Q: What is the target?

A: It is a phasin protein from Desulfobotulus, or possibly one domain of it. The site is mostly helical, with hydrophobic side chains interspersed with polar ones such as glutamine and threonine.

Q: Here is the target sequence: MEPKIIAKQILDFQKTLLNNFYTTHAAVQDQGEKITRQILDPLPQVPQQTKDLVHNWITTVRQGQEKVKKFQDESLNRMERFIQETPQN

And here is the starting design, a 93-residue minibinder: DLDEVEDEIKELEDKIEDEDEDDLDELLELFYKIQQKIKKENKKLVKEAKKSKDLDDYIKVIKSFNKFSKVLDPFFDLVLEVVFLVIKKNENN

Predicted complex (target, then binder):
Amino acid sequence: MEPKIIAKQILDFQKTLLNNFYTTHAAVQDQGEKITRQILDPLPQVPQQTKDLVHNWITTVRQGQEKVKKFQDESLNRMERFIQETPQN
Amino acid sequence: DLDEVEDEIKELEDKIEDEDEDDLDELLELFYKIQQKIKKENKKLVKEAKKSKDLDDYIKVIKSFNKFSKVLDPFFDLVLEVVFLVIKKNENN
């Protein structure tokens, strides 16, 4: 199998794996937000400031992960372009 | 099993460093094996997260996700090295 084709297959697998990882992260964050709304938010003994802090933390982590994903996607796309432009000999 | 995946990632790292063109097929086979195990662990984690129903369950999910993420970081770094190794291999070898 040609090295260029093998390299492209590896990058395609990595893109899929990266998407699966961030989908997993999103699912974990969605469940964390759901549990926070269902369990923490109704507790009258927990100050509202604490509830707000937890929600802001969840949002901050999600936004940070989205930025990391964007950077990694762009890096893989640059590598794929480099492979496509590289001579086969 | 994340412990197995972590061991296999270390094995992959060692194969990349020792670089032998006769071993490229074995290196790629190990790489694809690790990838399949990571996909299975992703699905398992999503299922466990959706089943969590209280803070204690969710804390266990977060701990499992953090362990998974730490195991994966070196693997994601190695992917580019595997790609470069494949590209550097000329057809005349």

How are the variants judged?

A: Each is compared with the parent sequence, meaning the best design so far. All structures and effects on binding are computed, and none is measured in an experiment.

Q: The binder's Ile87, in its third helix, rests against target Ile83. What does valine in place of Ile87 do?

A: Predicted affinity is about the same. The shorter valine has no lasting contact with the target, while binder Leu28 picks up target Ile10. The original contact seems dispensable here.

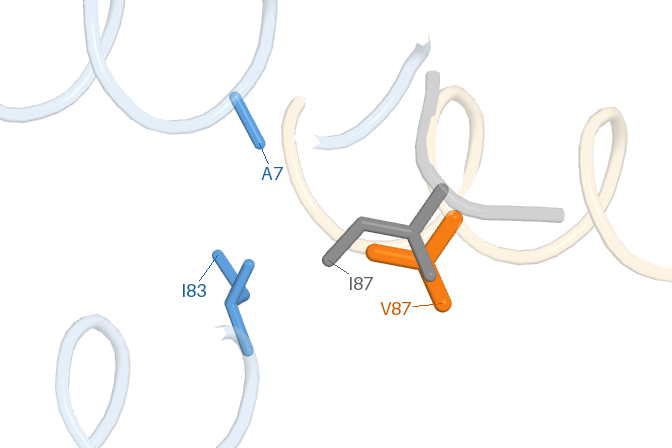
Valine (orange) in place of Ile87 (gray), with target Ala7 and Ile83 in blue. Each close-up shows one of several predicted models, with close polar atoms joined by dashes; the text follows the consensus of the predictions, so the two can differ.

Q: In the same helix, Ile62 only grazes target Val28. What about phenylalanine in place of Ile62?

A: The edit is computed to be neutral. The ring reaches target Trp57, but that contact apparently brings no net benefit.

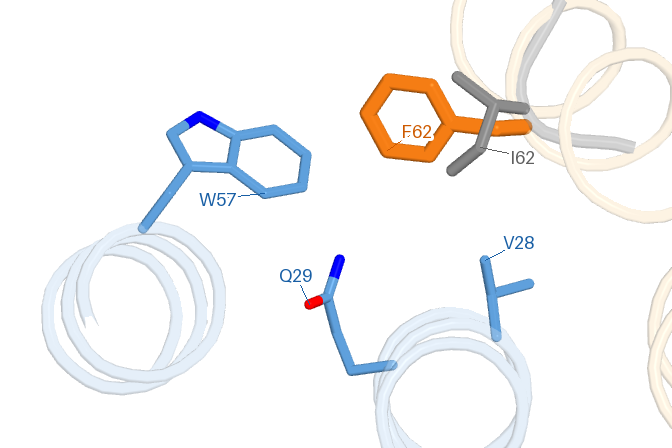
Phenylalanine in place of Ile62, with target Val28, Gln29 and Trp57.

Q: And threonine in place of Val79, a third-helix residue lying against target Gln14?

A: Predicted affinity holds steady. Threonine keeps that packing and adds a hydrogen bond to the same glutamine. Its shape resembles valine's, and the bond may just repay the cost of taking a hydroxyl out of water.

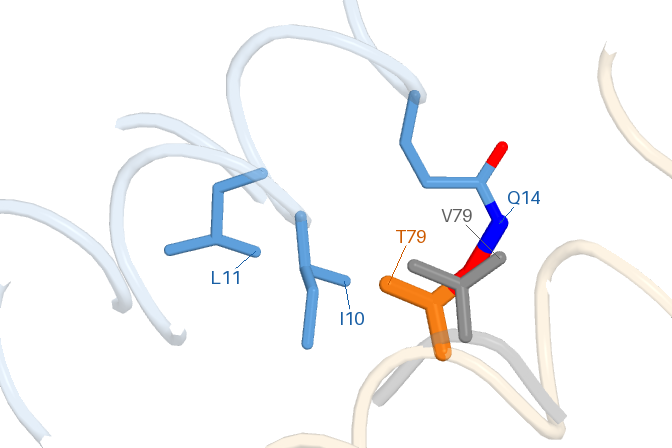
Threonine in place of Val79, with target Ile10, Leu11 and Gln14.

Q: In the binder's second helix, Leu45 meets target Thr24. How does threonine in place of Leu45 fare?

A: There is little change in predicted affinity. Threonine still meets target Thr24, which may be enough. Binder Asn42 trades its hydrogen bond to that residue for packing, and binder Phe68 leaves target Phe21.

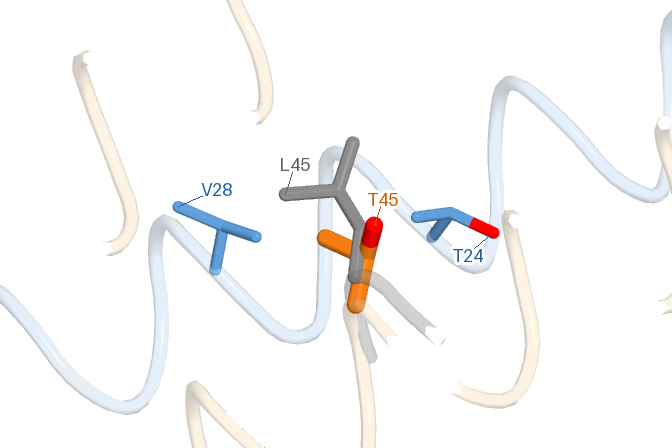
Threonine in place of Leu45, with target Thr24 and Val28.

Q: Gln35, also in that helix, sits against target Phe13. What happens with leucine in place of Gln35?

A: Predicted affinity decreases. Leucine might seem a natural partner for an aromatic ring, but this variant cannot be placed reliably on the target, so no contacts explain the loss. The starting design remains the parent sequence.

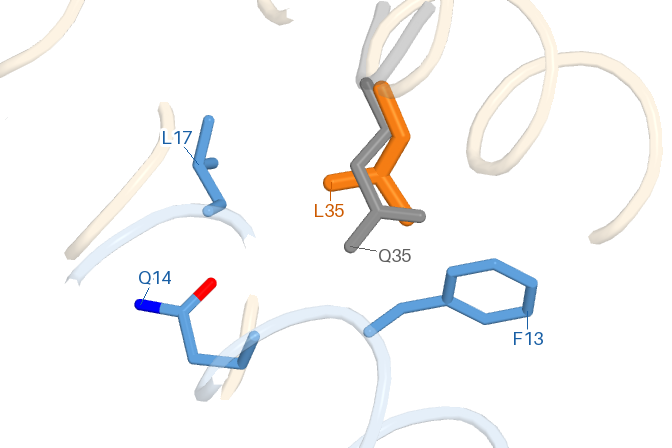
Leucine in place of Gln35, with target Phe13, Gln14 and Leu17.

Q: Leu55, early in the binder's third helix, brushes target Ile35 and Ile39. What about asparagine in place of Leu55?

A: Predicted affinity increases greatly, and this variant becomes the parent sequence. Asparagine touches the same isoleucines just as lightly. Elsewhere, binder Asn42 moves from target Asn20 and Thr24 to Leu17, binder Leu45 gains target Phe21, and binder Ile62 gains target Val28, while binder Tyr32 loses target Phe13. The benefit may come from a reseating of the helices, since the local contacts don't explain it.

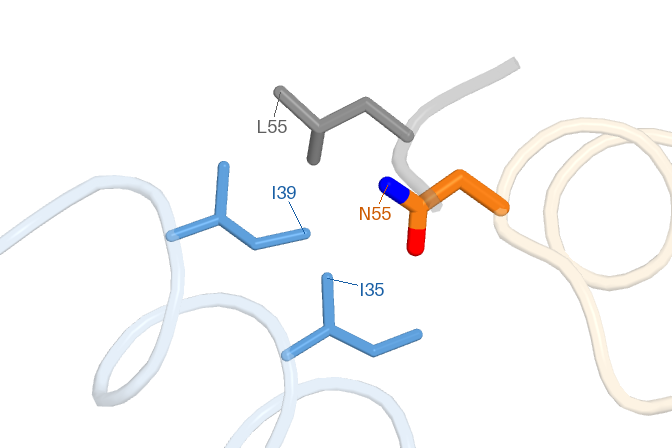
Asparagine in place of Leu55, with target Ile35 and Ile39.

Q: A turn along, binder Tyr58 lies across target Val28, Gly32 and Ile35. What does histidine in place of Tyr58 do?

A: It is computed to be strongly unfavorable. Histidine keeps those contacts, adds target Gln31, and hydrogen-bonds to the target backbone at Val28 and Gly32. However, the binder's second helix changes partners, with Lys39, Asn42 and Leu45 losing target Phe13, Leu17 and Phe21, respectively. That shift may outweigh the local gains.

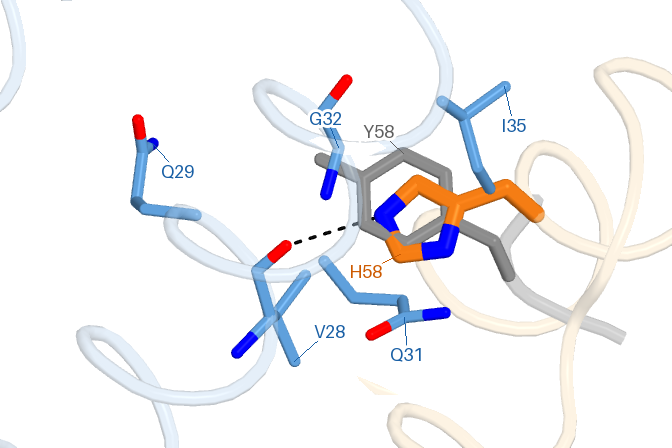
Histidine in place of Tyr58, with target Val28, Gln29, Gln31, Gly32 and Ile35.

Q: Binder Asn42 rests on target Leu17 in the parent sequence. And glutamine in place of Asn42?

A: Predicted affinity is essentially unchanged. The longer amide stays on target Leu17 and hydrogen-bonds to its backbone. Binder Leu45 and Val46 lose target Phe21 and Thr24, respectively, perhaps cancelling any gain.

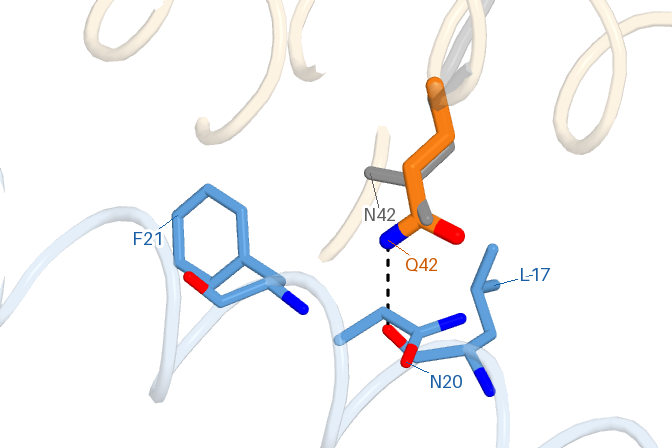
Glutamine in place of Asn42, with target Leu17, Asn20 and Phe21.

Q: Phe76, in the binder's third helix, nestles among target Gln14, Leu18, Gln72, Ser75 and Leu76. How does tyrosine in place of Phe76 fare?

A: Predicted affinity decreases sharply, and no trustworthy bound arrangement emerges. Tyrosine differs only by a hydroxyl at the ring's tip, so the pocket may lack room for the extra length.

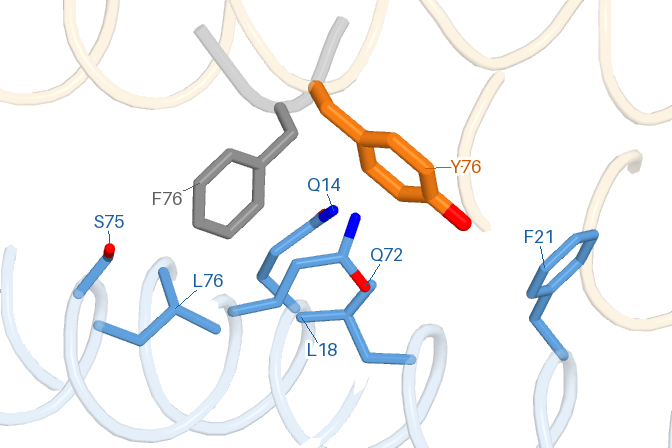
Tyrosine in place of Phe76, with target Gln14, Leu18, Phe21, Gln72, Ser75 and Leu76.

Q: What about leucine in place of Ala49, a second-helix residue that hardly reaches target Thr24 and Val28?

A: That edit is computed to be unfavorable. Leucine contacts target Ala27, Val28 and Gln31, and binder Tyr58 gains hydrogen bonds to the target backbone. Yet binder Leu45, Val61 and Ile87 lose target Phe21, Val28 and Lys4, respectively. The added bulk seems to displace existing packing.

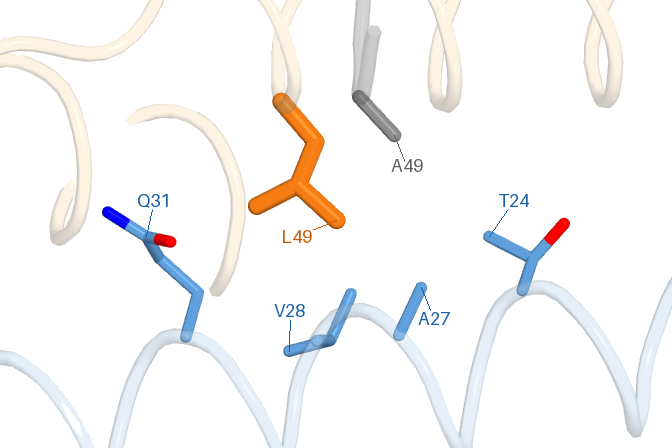
Leucine in place of Ala49, with target Thr24, Ala27, Val28 and Gln31.

Q: And histidine in place of Phe76, whose ring touches target Gln14, Leu18, Gln72, Ser75 and Leu76?

A: Predicted affinity increases by a large margin, and the edit joins Asn55 in the parent sequence. Histidine hydrogen-bonds to target Gln14 and Ser75 while still resting against Gln72 and Leu76. Binder Asp73 also gains a hydrogen bond to target Gln72. Much of this pocket is polar, so it probably suits a compact ring that can both pack and form hydrogen bonds.

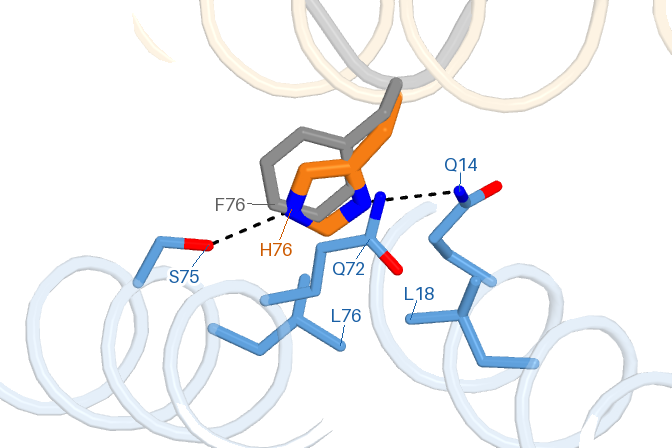
Histidine in place of Phe76, with target Gln14, Leu18, Gln72, Ser75 and Leu76.

Q: Phe31, in the binder's second helix, leans on target Ile10. What does methionine in place of Phe31 do?

A: A large decrease in affinity is predicted. Methionine still touches target Ile10, and binder Gln35 and Ala49 gain contacts, but binder Lys39, Asn42 and Leu45 come away from target Phe13, Leu17 and Phe21. The rigid ring may position this helix better than a flexible chain does.

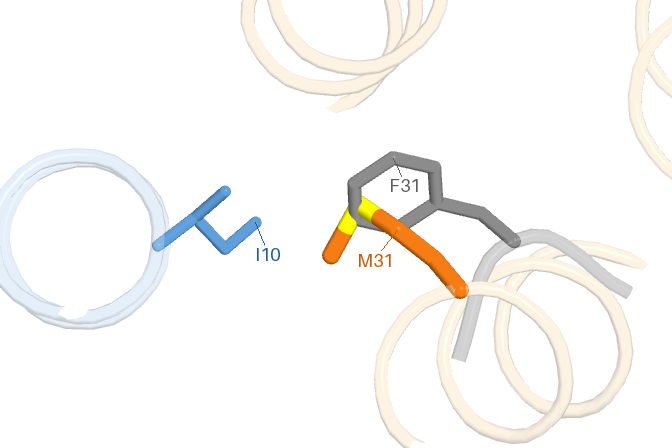
Methionine in place of Phe31, with target Ile10.

Q: Binder Val61 meets target Val28 from the third helix. What about isoleucine in place of Val61?

A: Predicted affinity stays about level. Isoleucine makes the same contact, and its extra carbon apparently adds little.

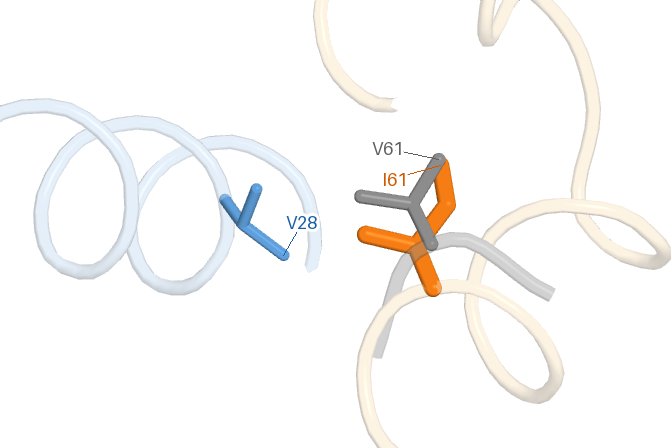
Isoleucine in place of Val61, with target Val28.

Q: How does glutamine in place of Val79 fare, where the valine lies against target Gln14?

A: It is computed to be highly unfavorable, and the variant's position on the target is uncertain. Since threonine is tolerated in an earlier parent sequence, length or shape is a likelier problem than polarity alone.

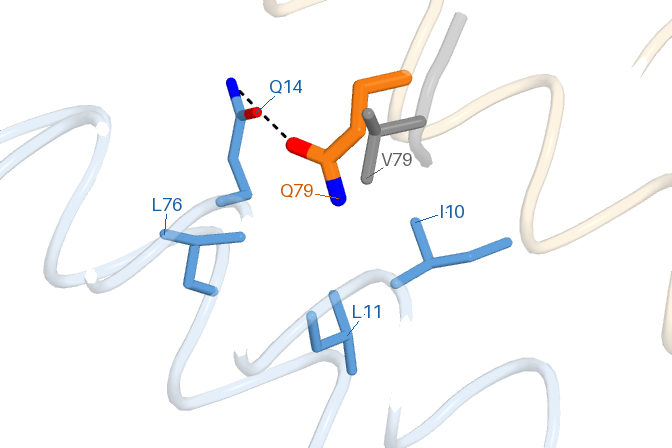
Glutamine in place of Val79, with target Ile10, Leu11, Gln14 and Leu76.

Q: Binder Tyr58 still covers target Val28, Gly32 and Ile35. What happens with asparagine in place of Tyr58?

A: The computed effect is neutral, so tyrosine stays. Asparagine touches target Ile35 and hydrogen-bonds to the backbone of Val28, while binder Ser69 gains target Phe21. These may compensate for the ring, without the second-helix losses seen with histidine here.

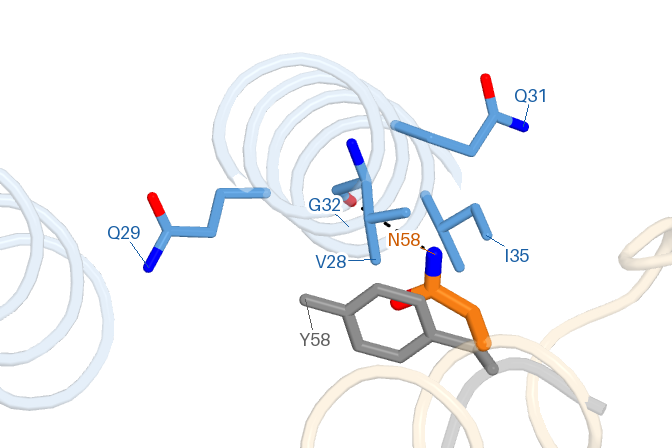
Asparagine in place of Tyr58, with target Val28, Gln29, Gln31, Gly32 and Ile35.

Q: Val83, in the binder's third helix, is surrounded by target Ile10, Leu11, Met79 and Ile83. And methionine in place of Val83?

A: Predicted affinity decreases steeply, with no dependable structure of the complex to inspect. This hydrophobic pocket plausibly fits a short, branched side chain and cannot hold a longer one.

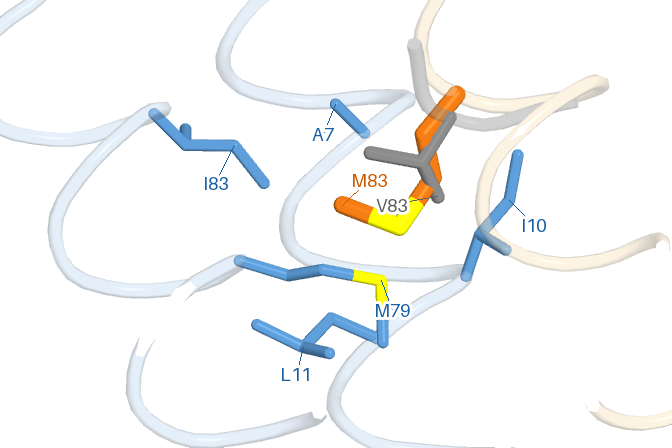
Methionine in place of Val83, with target Ala7, Ile10, Leu11, Met79 and Ile83.

Q: What about alanine in place of Tyr58, given the tyrosine's contacts with target Val28, Gly32 and Ile35?

A: The edit is computed to be unfavorable. Alanine only skims target Val28 and Ile35, although distant binder Ile87 gains target Pro3. A methyl group probably offers too little, having neither tyrosine's surface nor asparagine's hydrogen bond.

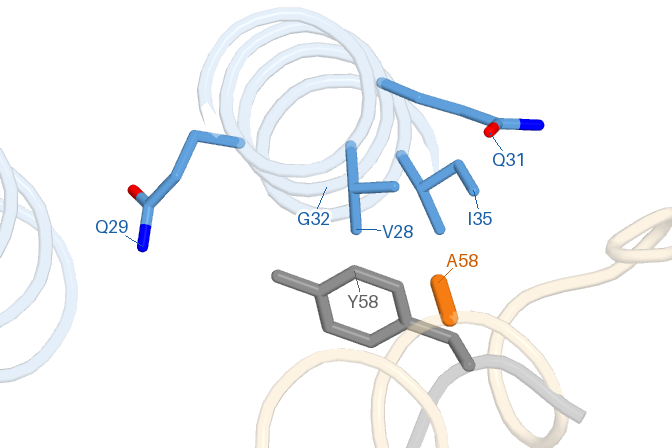
Alanine in place of Tyr58, with target Val28, Gln29, Gln31, Gly32 and Ile35.

Q: Which design is best overall?

A: The one with asparagine in place of Leu55 and histidine in place of Phe76. Its predicted affinity is far above the starting design's, and its interface is modelled with confidence.

Its sequence is: DLDEVEDEIKELEDKIEDEDEDDLDELLELFYKIQQKIKKENKKLVKEAKKSKDNDDYIKVIKSFNKFSKVLDPFHDLVLEVVFLVIKKNENN

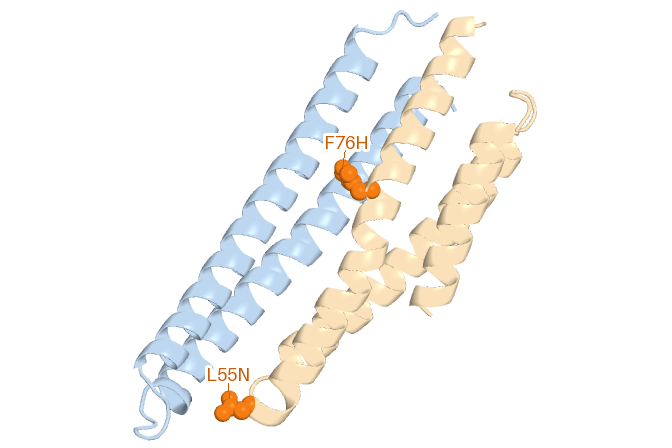
The whole final complex, with the target pale blue, the binder pale orange, and binder Asn55 and His76 as orange spheres.

Q: So what does this target want from a binder?

A: The predictions favor two helices presenting a largely hydrophobic face. Binder Phe31 covers target Ile10, where methionine is a poor substitute. Binder Leu45, Phe65, Phe68 and Leu72 gather around target Phe21, and binder Val61 and Ile62 meet target Val28.

At binder position 76, they favor histidine, a small polar ring able to bond with target Gln14 and Ser75. Asparagine is preferred to leucine at binder position 55, for less clear reasons. Short, branched side chains suit the binder at 79, valine or threonine, and at 83, valine. Its position 58 accepts tyrosine or asparagine, but does worse with histidine or alanine.

The predictions argue against longer side chains at binder positions 49, 76, 79 and 83, and against leucine at 35. They also suggest caution with new local contacts that come at the expense of second-helix packing along target Phe13, Leu17 and Phe21.